Researcher: The target is a gamma-glutamylcyclotransferase AIG2-like domain-containing protein from Imperialibacter.

Target sequence: MKKSDLIFVYGTLMSGFEGPCAVFLRKNASLLGEASCSGYLYRVSWYPGLVLSPEALAFGELYKIKESSEVTFWATLDEYEGVDPMLLVGDEYIRQQIDVRMDSKMLTAWTYLFTGPKKGKPIAGGRFYPDKSAL

Starting minibinder: SEERRRRIRAELAALQREKLAKLRIYREVRRRLRASVAARGIDSESSERLAELSRQAVDALFRVIYRIDDALDELAQ

A model of the two together, with the target as the first chain:
């Protein structure tokens, strides 16, 4: 099976965020555009978690990882998300390939899926926004 | 020069150790944050304090990561 060079991000790594890991991602990958997948977003803390489900849409951004950066890219992000790079499993997230939609195309992309307990209702509208009064 | 390259390699070794220390701190703070959210909710005072500490730990970690990147670039010249 061919492994994707795409990553789908739905939280603090999106282009509207200024955190140092978001800056790292933009240095090592190119934004392709907005995308969606079948799932719910939950507020974990200052960051969200994606849980797959056929019942809802979650929105985010699709990035193409620069070939020259691929090894360093995954090593850094897996450390940041607490995911074991061999097993692709951590205590809060797992890293897995999923189907995402961009425009009229279905693409396969890596993402971090939340595996912790779901608290409260999903984020309305399936979109996570920066921690400011932007609407 | 050979002395410059040896100095940069020594700096990289120190930075790698510092990165591991910062990563350990970040993982511990994030673990405590998750426990606090589970016990007291996302908006509790303790959870908000731990969320701020988590953001600070991420900043500290990435400052070291960028210094490693700079040192590697210098070594390659």
């Amino acid at each position: 099976m061919k492994k994707s060079d795409l990553i789908f991000v739905y939280g603090t790594l999106m282009s509207g965020f200024e955190g140092p890991c978001a800056v790292f991602l933009r240095k090592n990958a190119s934004l392709l555009g907005e995308a969606s997948c079948s799932g719910y977003l939950y507020r974990v803390s200052w960051y969200p978690g994606l849980v797959l489900s056929p019942e809802a849409l979650a929105f985010g951004e699709l990035y193409k990882i620069k070939e020259s950066s691929e090894v360093t890219f995954w090593a850094t992000l897996d450390e940041y998300e607490g995911v074991d790079p061999m097993l692709l499993v951590g205590d809060e997230y797992i890293r897995q390939q999923i189907d995402v939609r961009m425009d009229s195309k279905m693409l396969t992309a890596w993402t971090y899926l939340f595996t912790g307990p779901k608290k409260g209702k999903p984020i309305a509208g399936g979109r996570f926004y920066p921690d400011k009064s932007a609407l | 020069s050979e002395e410059r390259r040896r100095r940069i390699r020594a700096e990289l070794a120190a930075l790698q150790r510092e990165k591991l220390a910062k990563l350990r701190i970040y993982r511990e703070v994030r673990r405590r944050l998750r426990a606090s959210v589970a016990a007291r909710g996302i908006d509790s005072e303790s959870s908000e304090r731990l969320a701020e500490l988590s953001r600070q730990a991420v900043d500290a970690l990435f400052r070291v990561i960028y210094r490693i990147d700079d040192a590697l670039d210098e070594l390659a010249q």

Modeller: Every structure and outcome here comes from computation, not measurement.

Researcher: The first round mutates the binder's tyrosine 26 to tryptophan, serine 54 to phenylalanine and valine 58 to phenylalanine. On the target, Tyr26 packs against Tyr80 and hydrogen-bonds to its backbone, Ser54 touches Trp46, and Val58 meets Pro20 and Tyr80. What happens?

Modeller: The calculation strongly disfavors this, and the starting design remains the current lead. No reliable binding arrangement emerges. Three larger aromatic side chains may overcrowd the interface, though none can be blamed individually.

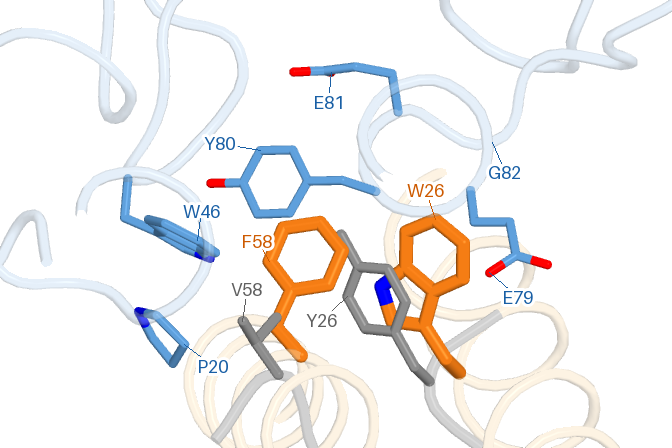
Tyrosine 26 to tryptophan and valine 58 to phenylalanine near target Pro20, Trp46 and Tyr80, with old side chains gray, new ones orange and target residues blue. Here and below, any dashes link polar atoms that lie close in one sampled model; a bond that most other predictions lack is treated as absent in the text.

Researcher: What about aspartate 69 to valine, in the second helix? Asp69 has no stable target contact.

Modeller: That is a better predicted binder and becomes the current lead. Val69 makes no consistent contact either, and a few contacts elsewhere disappear, so the contacts don't explain the gain.

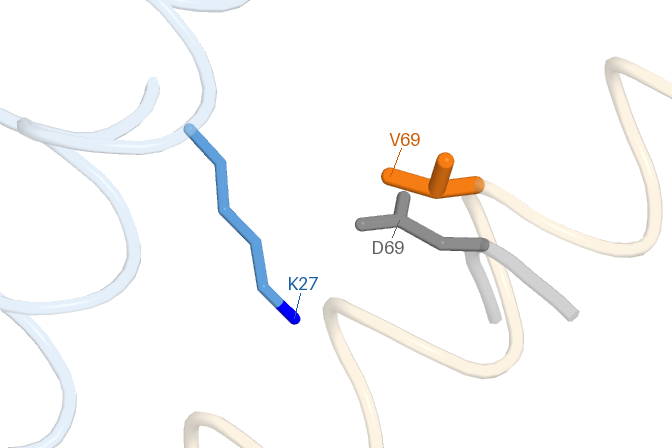
Aspartate 69 to valine, with target Lys27.

Researcher: Next is arginine 40 to tyrosine, in the first helix. Arg40 doesn't engage the target.

Modeller: The prediction hardly moves, so Arg40 stays. Tyrosine doesn't engage it either, which probably explains the tolerance, although new hydrogen bonds appear elsewhere, to the backbone of target Tyr80 and Phe24.

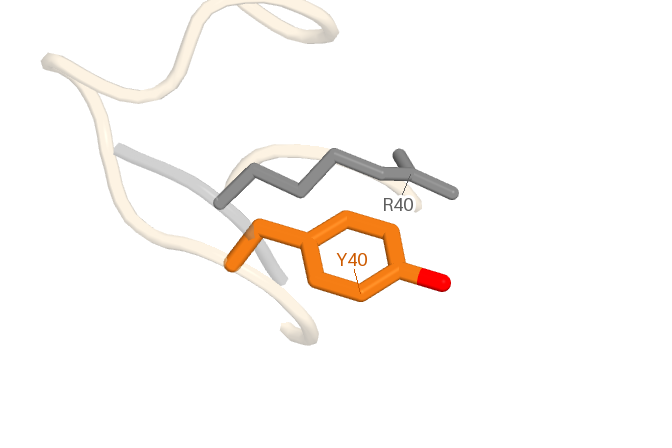
Arginine 40 to tyrosine, with no target residue near enough to draw.

Researcher: And arginine 34 to glutamine with alanine 38 to proline? Arg34 forms salt bridges with target Asp91 and Glu92, while Ala38 grazes target Lys119.

Modeller: The pair gives a much poorer predicted binder and is dropped. Gln34 hydrogen-bonds to target Tyr47 and Glu92 but lacks the charge for salt bridges, and Pro38 makes no lasting contact. Proline also tends to disrupt helices, so either mutation could be responsible.

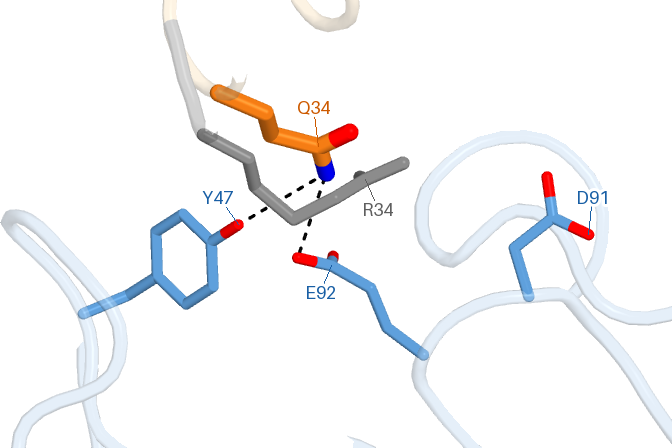
Arginine 34 to glutamine, with target Tyr47, Asp91 and Glu92.

Researcher: How does serine 54 to alanine fare? In the current lead, this second-helix serine has no regular target contact.

Modeller: It comes out about level and isn't kept. Ala54 just brushes target Trp46, suggesting that the serine hydroxyl contributes little in this design.

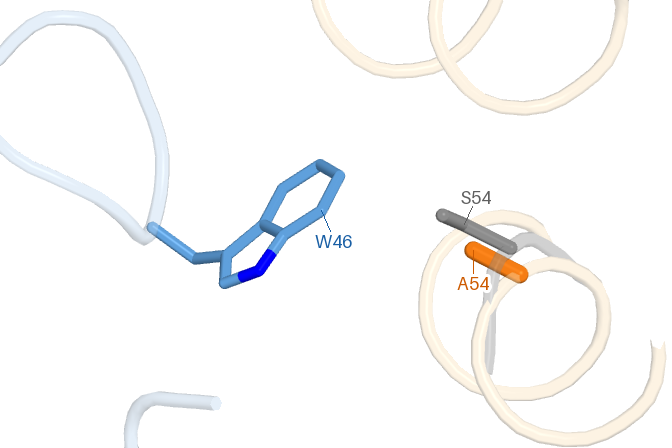
Serine 54 to alanine, with target Trp46.

Researcher: Now take arginine 27 to valine with serine 54 to isoleucine. Ser54 has no consistent partner, while Arg27 hydrogen-bonds to the backbone of target Tyr80 and pairs with target Asp91.

Modeller: The calculation has no real preference, so the current lead stands. Val27 loses both interactions, while Ile54 rests against target Trp46. Added hydrophobic packing may offset the lost polar contacts, or neither may matter much.

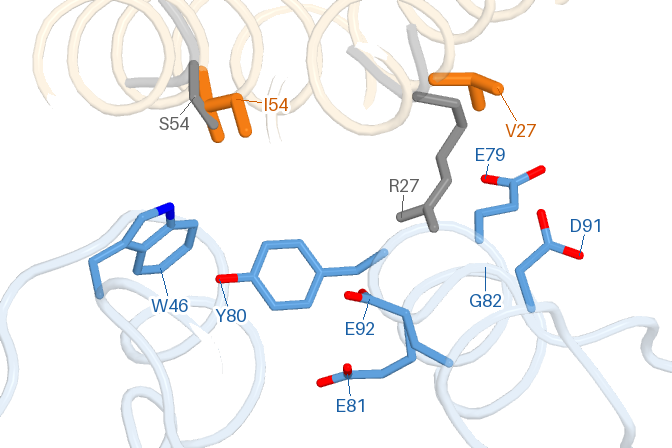
Arginine 27 to valine and serine 54 to isoleucine, with target Trp46, Tyr80 and Asp91.

Researcher: What of arginine 27 to glutamine with serine 46 to leucine? Arg27 has those same links to target Tyr80 and Asp91, and the binder's Ser46 has no steady partner.

Modeller: Predicted binding is essentially unchanged, and neither is retained. Neither new side chain holds a target contact. Arg27 appears dispensable, perhaps because exposed salt bridges compete with water and often contribute little.

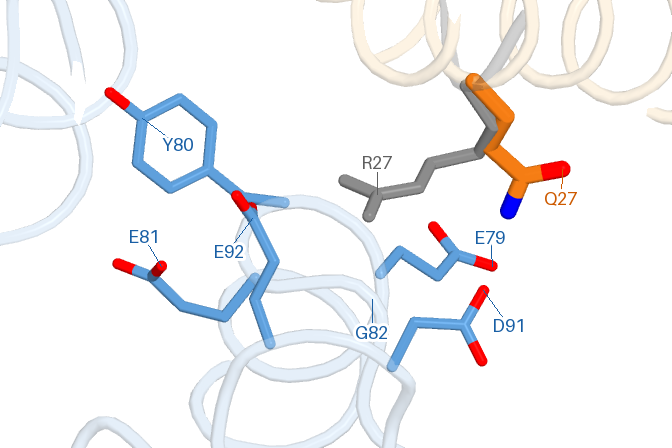
Arginine 27 to glutamine, with target Glu79, Tyr80 and Asp91.

Researcher: Then comes leucine 33 to phenylalanine, where the first helix lies against target Trp46.

Modeller: This is heavily disfavored by the calculation, so leucine stays. Phe33 still packs against Trp46 and gains no new partner. A rigid ring may fit poorly beside this target loop, though the contacts alone don't show why.

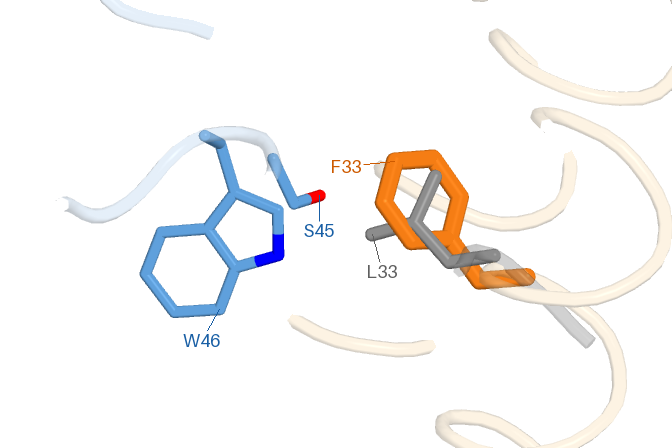
Leucine 33 to phenylalanine, with target Ser45 and Trp46.

Researcher: This round combines tyrosine 26 to phenylalanine, arginine 27 to glutamine and arginine 30 to histidine. On the target, Tyr26 touches Tyr80, Arg27 links to Tyr80 and Asp91, and Arg30 lies against Tyr47 while pairing with Glu81 and Glu92.

Modeller: Together they make a far poorer predicted binder and are discarded. Phe26 only skims Tyr80, and Gln27 loses its partners. His30 keeps the Tyr47 packing and hydrogen-bonds to Tyr47 and Glu92, but the salt bridges go. Removing two positive charges beside an acidic patch may be too much, although the mutations aren't separated.

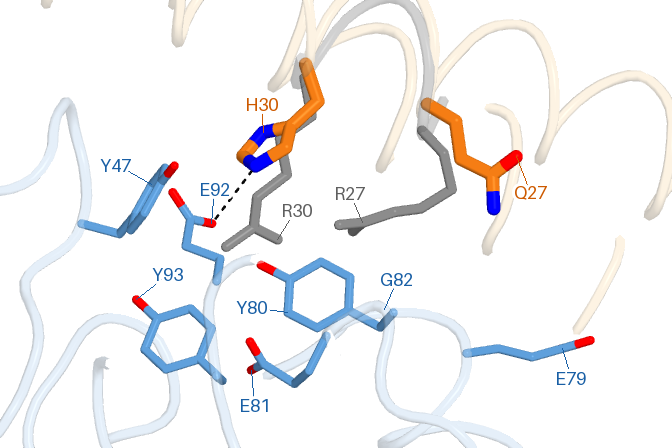
Arginine 30 to histidine and arginine 27 to glutamine, with target Tyr47, Tyr80, Glu81 and Glu92.

Researcher: What about valine 37 to isoleucine with tyrosine 66 to leucine? Val37 sits against target Ser45, and Tyr66 against target Phe24 and Lys27.

Modeller: The calculation favors this pair, which becomes the current lead. Ile37 lightly touches target Val44 and Ser45, while Leu66 packs against target Pro20, Val23, Phe24 and Lys27. Leucine plausibly fits this largely hydrophobic helical surface better than tyrosine, but isoleucine may share the credit.

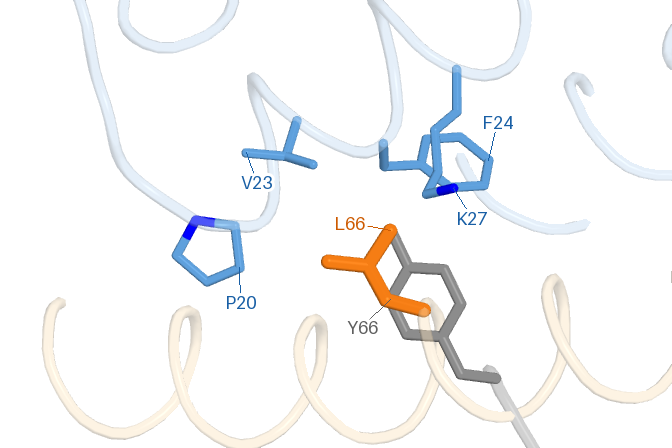
Tyrosine 66 to leucine, with target Pro20, Val23, Phe24 and Lys27.

Researcher: Next are isoleucine 42 to valine and leucine 66 to phenylalanine. Ile42, in the binder's loop, meets target Arg43 and Ser45, and Leu66 covers the patch you just described.

Modeller: The result is a much poorer predicted binder, so both are left out. Val42 makes only glancing contact with target Val44 and Ser45. Phe66 keeps leucine's partners, but the binder's Arg63 loses target Pro20, and its Asp70 loses the salt bridge to target Lys27. The ring may displace its neighbors, or the shorter valine may weaken the loop's packing.

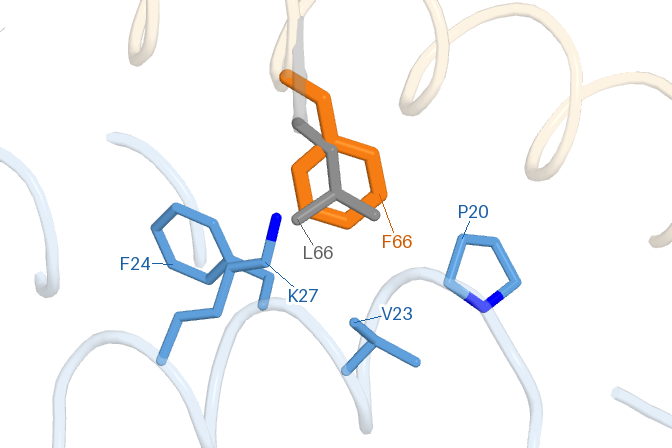
Leucine 66 to phenylalanine, with target Pro20, Val23, Phe24 and Lys27.

Researcher: And arginine 30 to serine alone? Arg30 now hydrogen-bonds to the backbone of target Tyr80, and both packs and pairs with target Glu92.

Modeller: The calculation rates it about the same, and Arg30 stays. Ser30 holds none of those contacts, so even a well-connected arginine can be dispensable. Nearby Arg27 and Arg34 may supply enough positive charge on the binder.

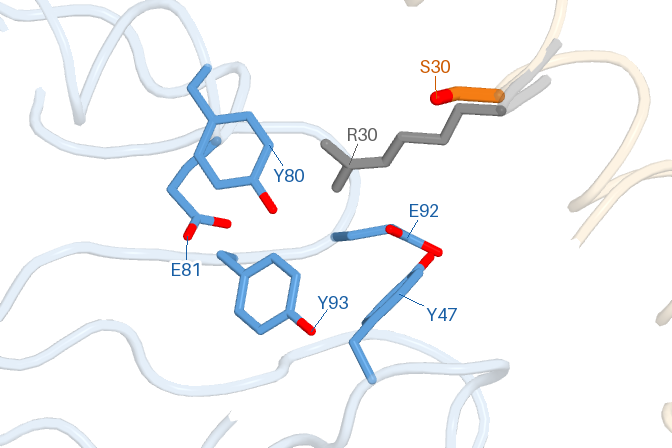
Arginine 30 to serine, with target Tyr47, Tyr80 and Glu92.

Researcher: How about leucine 33 to valine? In the current lead, Leu33 only grazes target Ser45 and Trp46.

Modeller: There is little predicted difference, and valine isn't adopted. Val33 just reaches Ser45, while the binder's Arg34 and Asp43 gain salt bridges to target Glu92 and Arg43. A smaller aliphatic side chain seems sufficient here.

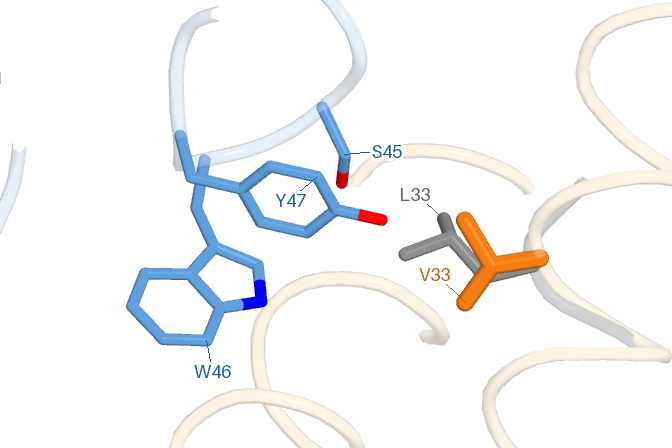
Leucine 33 to valine, with target Ser45, Trp46 and Tyr47.

Researcher: And leucine 33 to tyrosine, starting from those same light contacts?

Modeller: That is a poorer predicted binder, so leucine remains. Tyr33 packs against target Trp46 and hydrogen-bonds to its backbone, yet the extra contact doesn't pay. With both phenylalanine and tyrosine disfavored and valine tolerated, the likely problem is aromatic bulk.

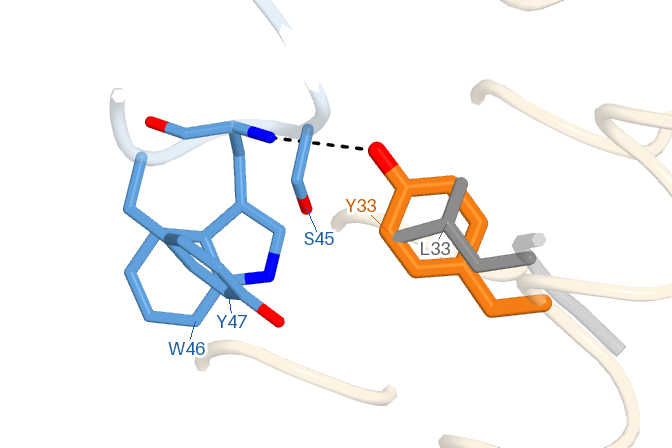
Leucine 33 to tyrosine, with target Ser45, Trp46 and Tyr47.

Researcher: What does tyrosine 26 to leucine do? Tyr26 rests on target Tyr80.

Modeller: The two are roughly tied in the calculation, leaving the current lead in place. Leu26 also packs against Tyr80, so hydrophobic contact seems enough, without a ring or hydroxyl.

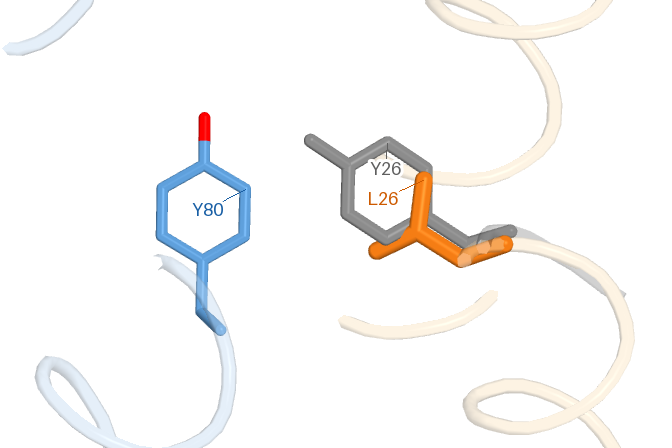
Tyrosine 26 to leucine, with target Tyr80.

Researcher: Now consider arginine 34 to asparagine, serine 54 to valine and arginine 63 to valine. On the target, Arg34 pairs with Asp91 and touches Glu92, Ser54 packs against and hydrogen-bonds to Trp46, and Arg63 meets Pro20.

Modeller: This combination is disfavored by the calculation and set aside. The valines keep the packing on Trp46 and Pro20, but the Trp46 hydrogen bond goes, and Asn34 offers only a hydrogen bond to Glu92. Both variants lacking Arg34 fare worse, which suggests its charge matters, though neither isolates it.

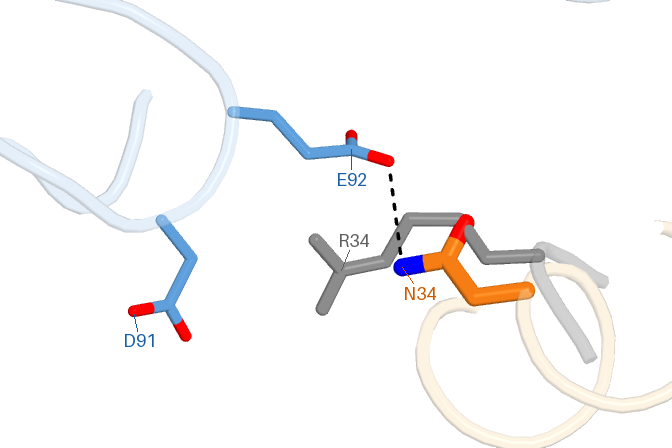
Arginine 34 to asparagine, with target Asp91 and Glu92.

Researcher: What about tyrosine 26 to phenylalanine, glutamate 28 to alanine and serine 54 to aspartate? Tyr26 packs against target Tyr80, Glu28 has no stable partner, and Ser54 touches and hydrogen-bonds to target Trp46.

Modeller: These yield a better predicted binder, which takes over as the current lead. Phe26 keeps the Tyr80 packing, Ala28 makes no steady contact, and Asp54 hydrogen-bonds to Trp46. The binder's Arg30 gains packing and a hydrogen bond with target Tyr47, and its Arg34 switches its salt bridge from target Asp91 to Glu92. Aspartate may be a better acceptor for the tryptophan's ring NH, and alanine may steady the helix, but the credit can't be divided.

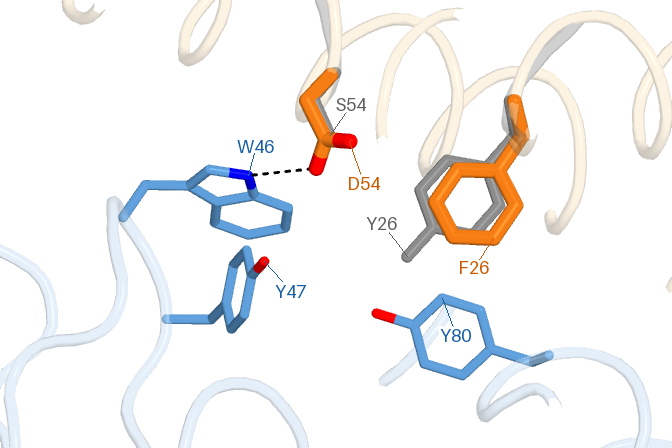
Serine 54 to aspartate and tyrosine 26 to phenylalanine, with target Trp46, Tyr47 and Tyr80.

Researcher: And leucine 23 to aspartate with leucine 66 to serine? Leu23 lies against target Glu79, and Leu66 against target Pro20, Val23, Phe24 and Lys27.

Modeller: The calculation strongly disfavors them, and neither is kept. The binder no longer has a dependable predicted position. Asp23 would put a negative charge beside Glu79, and Ser66 would give up hydrophobic packing, so either could contribute.

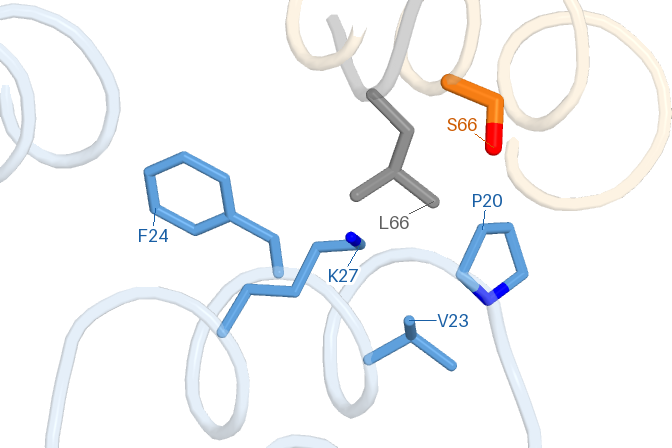
Leucine 66 to serine, overlaid on the earlier design's pose, with target Pro20, Val23, Phe24 and Lys27.

Researcher: Which design is best overall?

Modeller: The one carrying Phe26, Ala28, Ile37, Asp54, Leu66 and Val69. It is a far better predicted binder than the start, with a confidently modelled interface in which Val69 now packs against target Phe24.

Its sequence is: SEERRRRIRAELAALQREKLAKLRIFRAVRRRLRASIAARGIDSESSERLAELDRQAVDALFRVILRIVDALDELAQ

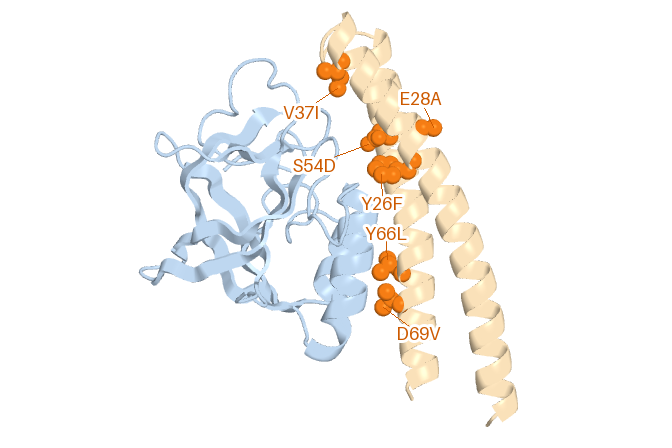
The whole final complex, with the target pale blue, the binder pale orange and side chains that differ from the start as orange spheres.

Researcher: So what does this target want from a binder?

Modeller: The predictions favor hydrophobic coverage of target Pro20, Phe24 and Tyr80. The binder's second helix supplies it through Val58, Phe62, Ile65, Leu66 and Val69, although Phe62 and Ile65 are never varied. Binder position 26 adds packing on Tyr80, with phenylalanine, tyrosine or leucine all acceptable.

At the target's loop from Arg43 to Tyr47, the best design uses Ile42, a modest aliphatic residue at 33 and a hydrogen-bond acceptor at 54, though that last position tolerates alanine. Around the edges, the predictions favor complementary charge: binder Lys19 with target Glu79, binder Arg34 with target Glu92, and binder Asp70 with target Lys27. The binder's Arg27 and Arg30 each appear replaceable.

The clearest thing to avoid is an aromatic ring at binder position 33. On evidence from combined mutations, the predictions also argue against several bulky additions at once, helix proline, loss of Arg34, an acid facing target Glu79, and serine or phenylalanine in place of Leu66.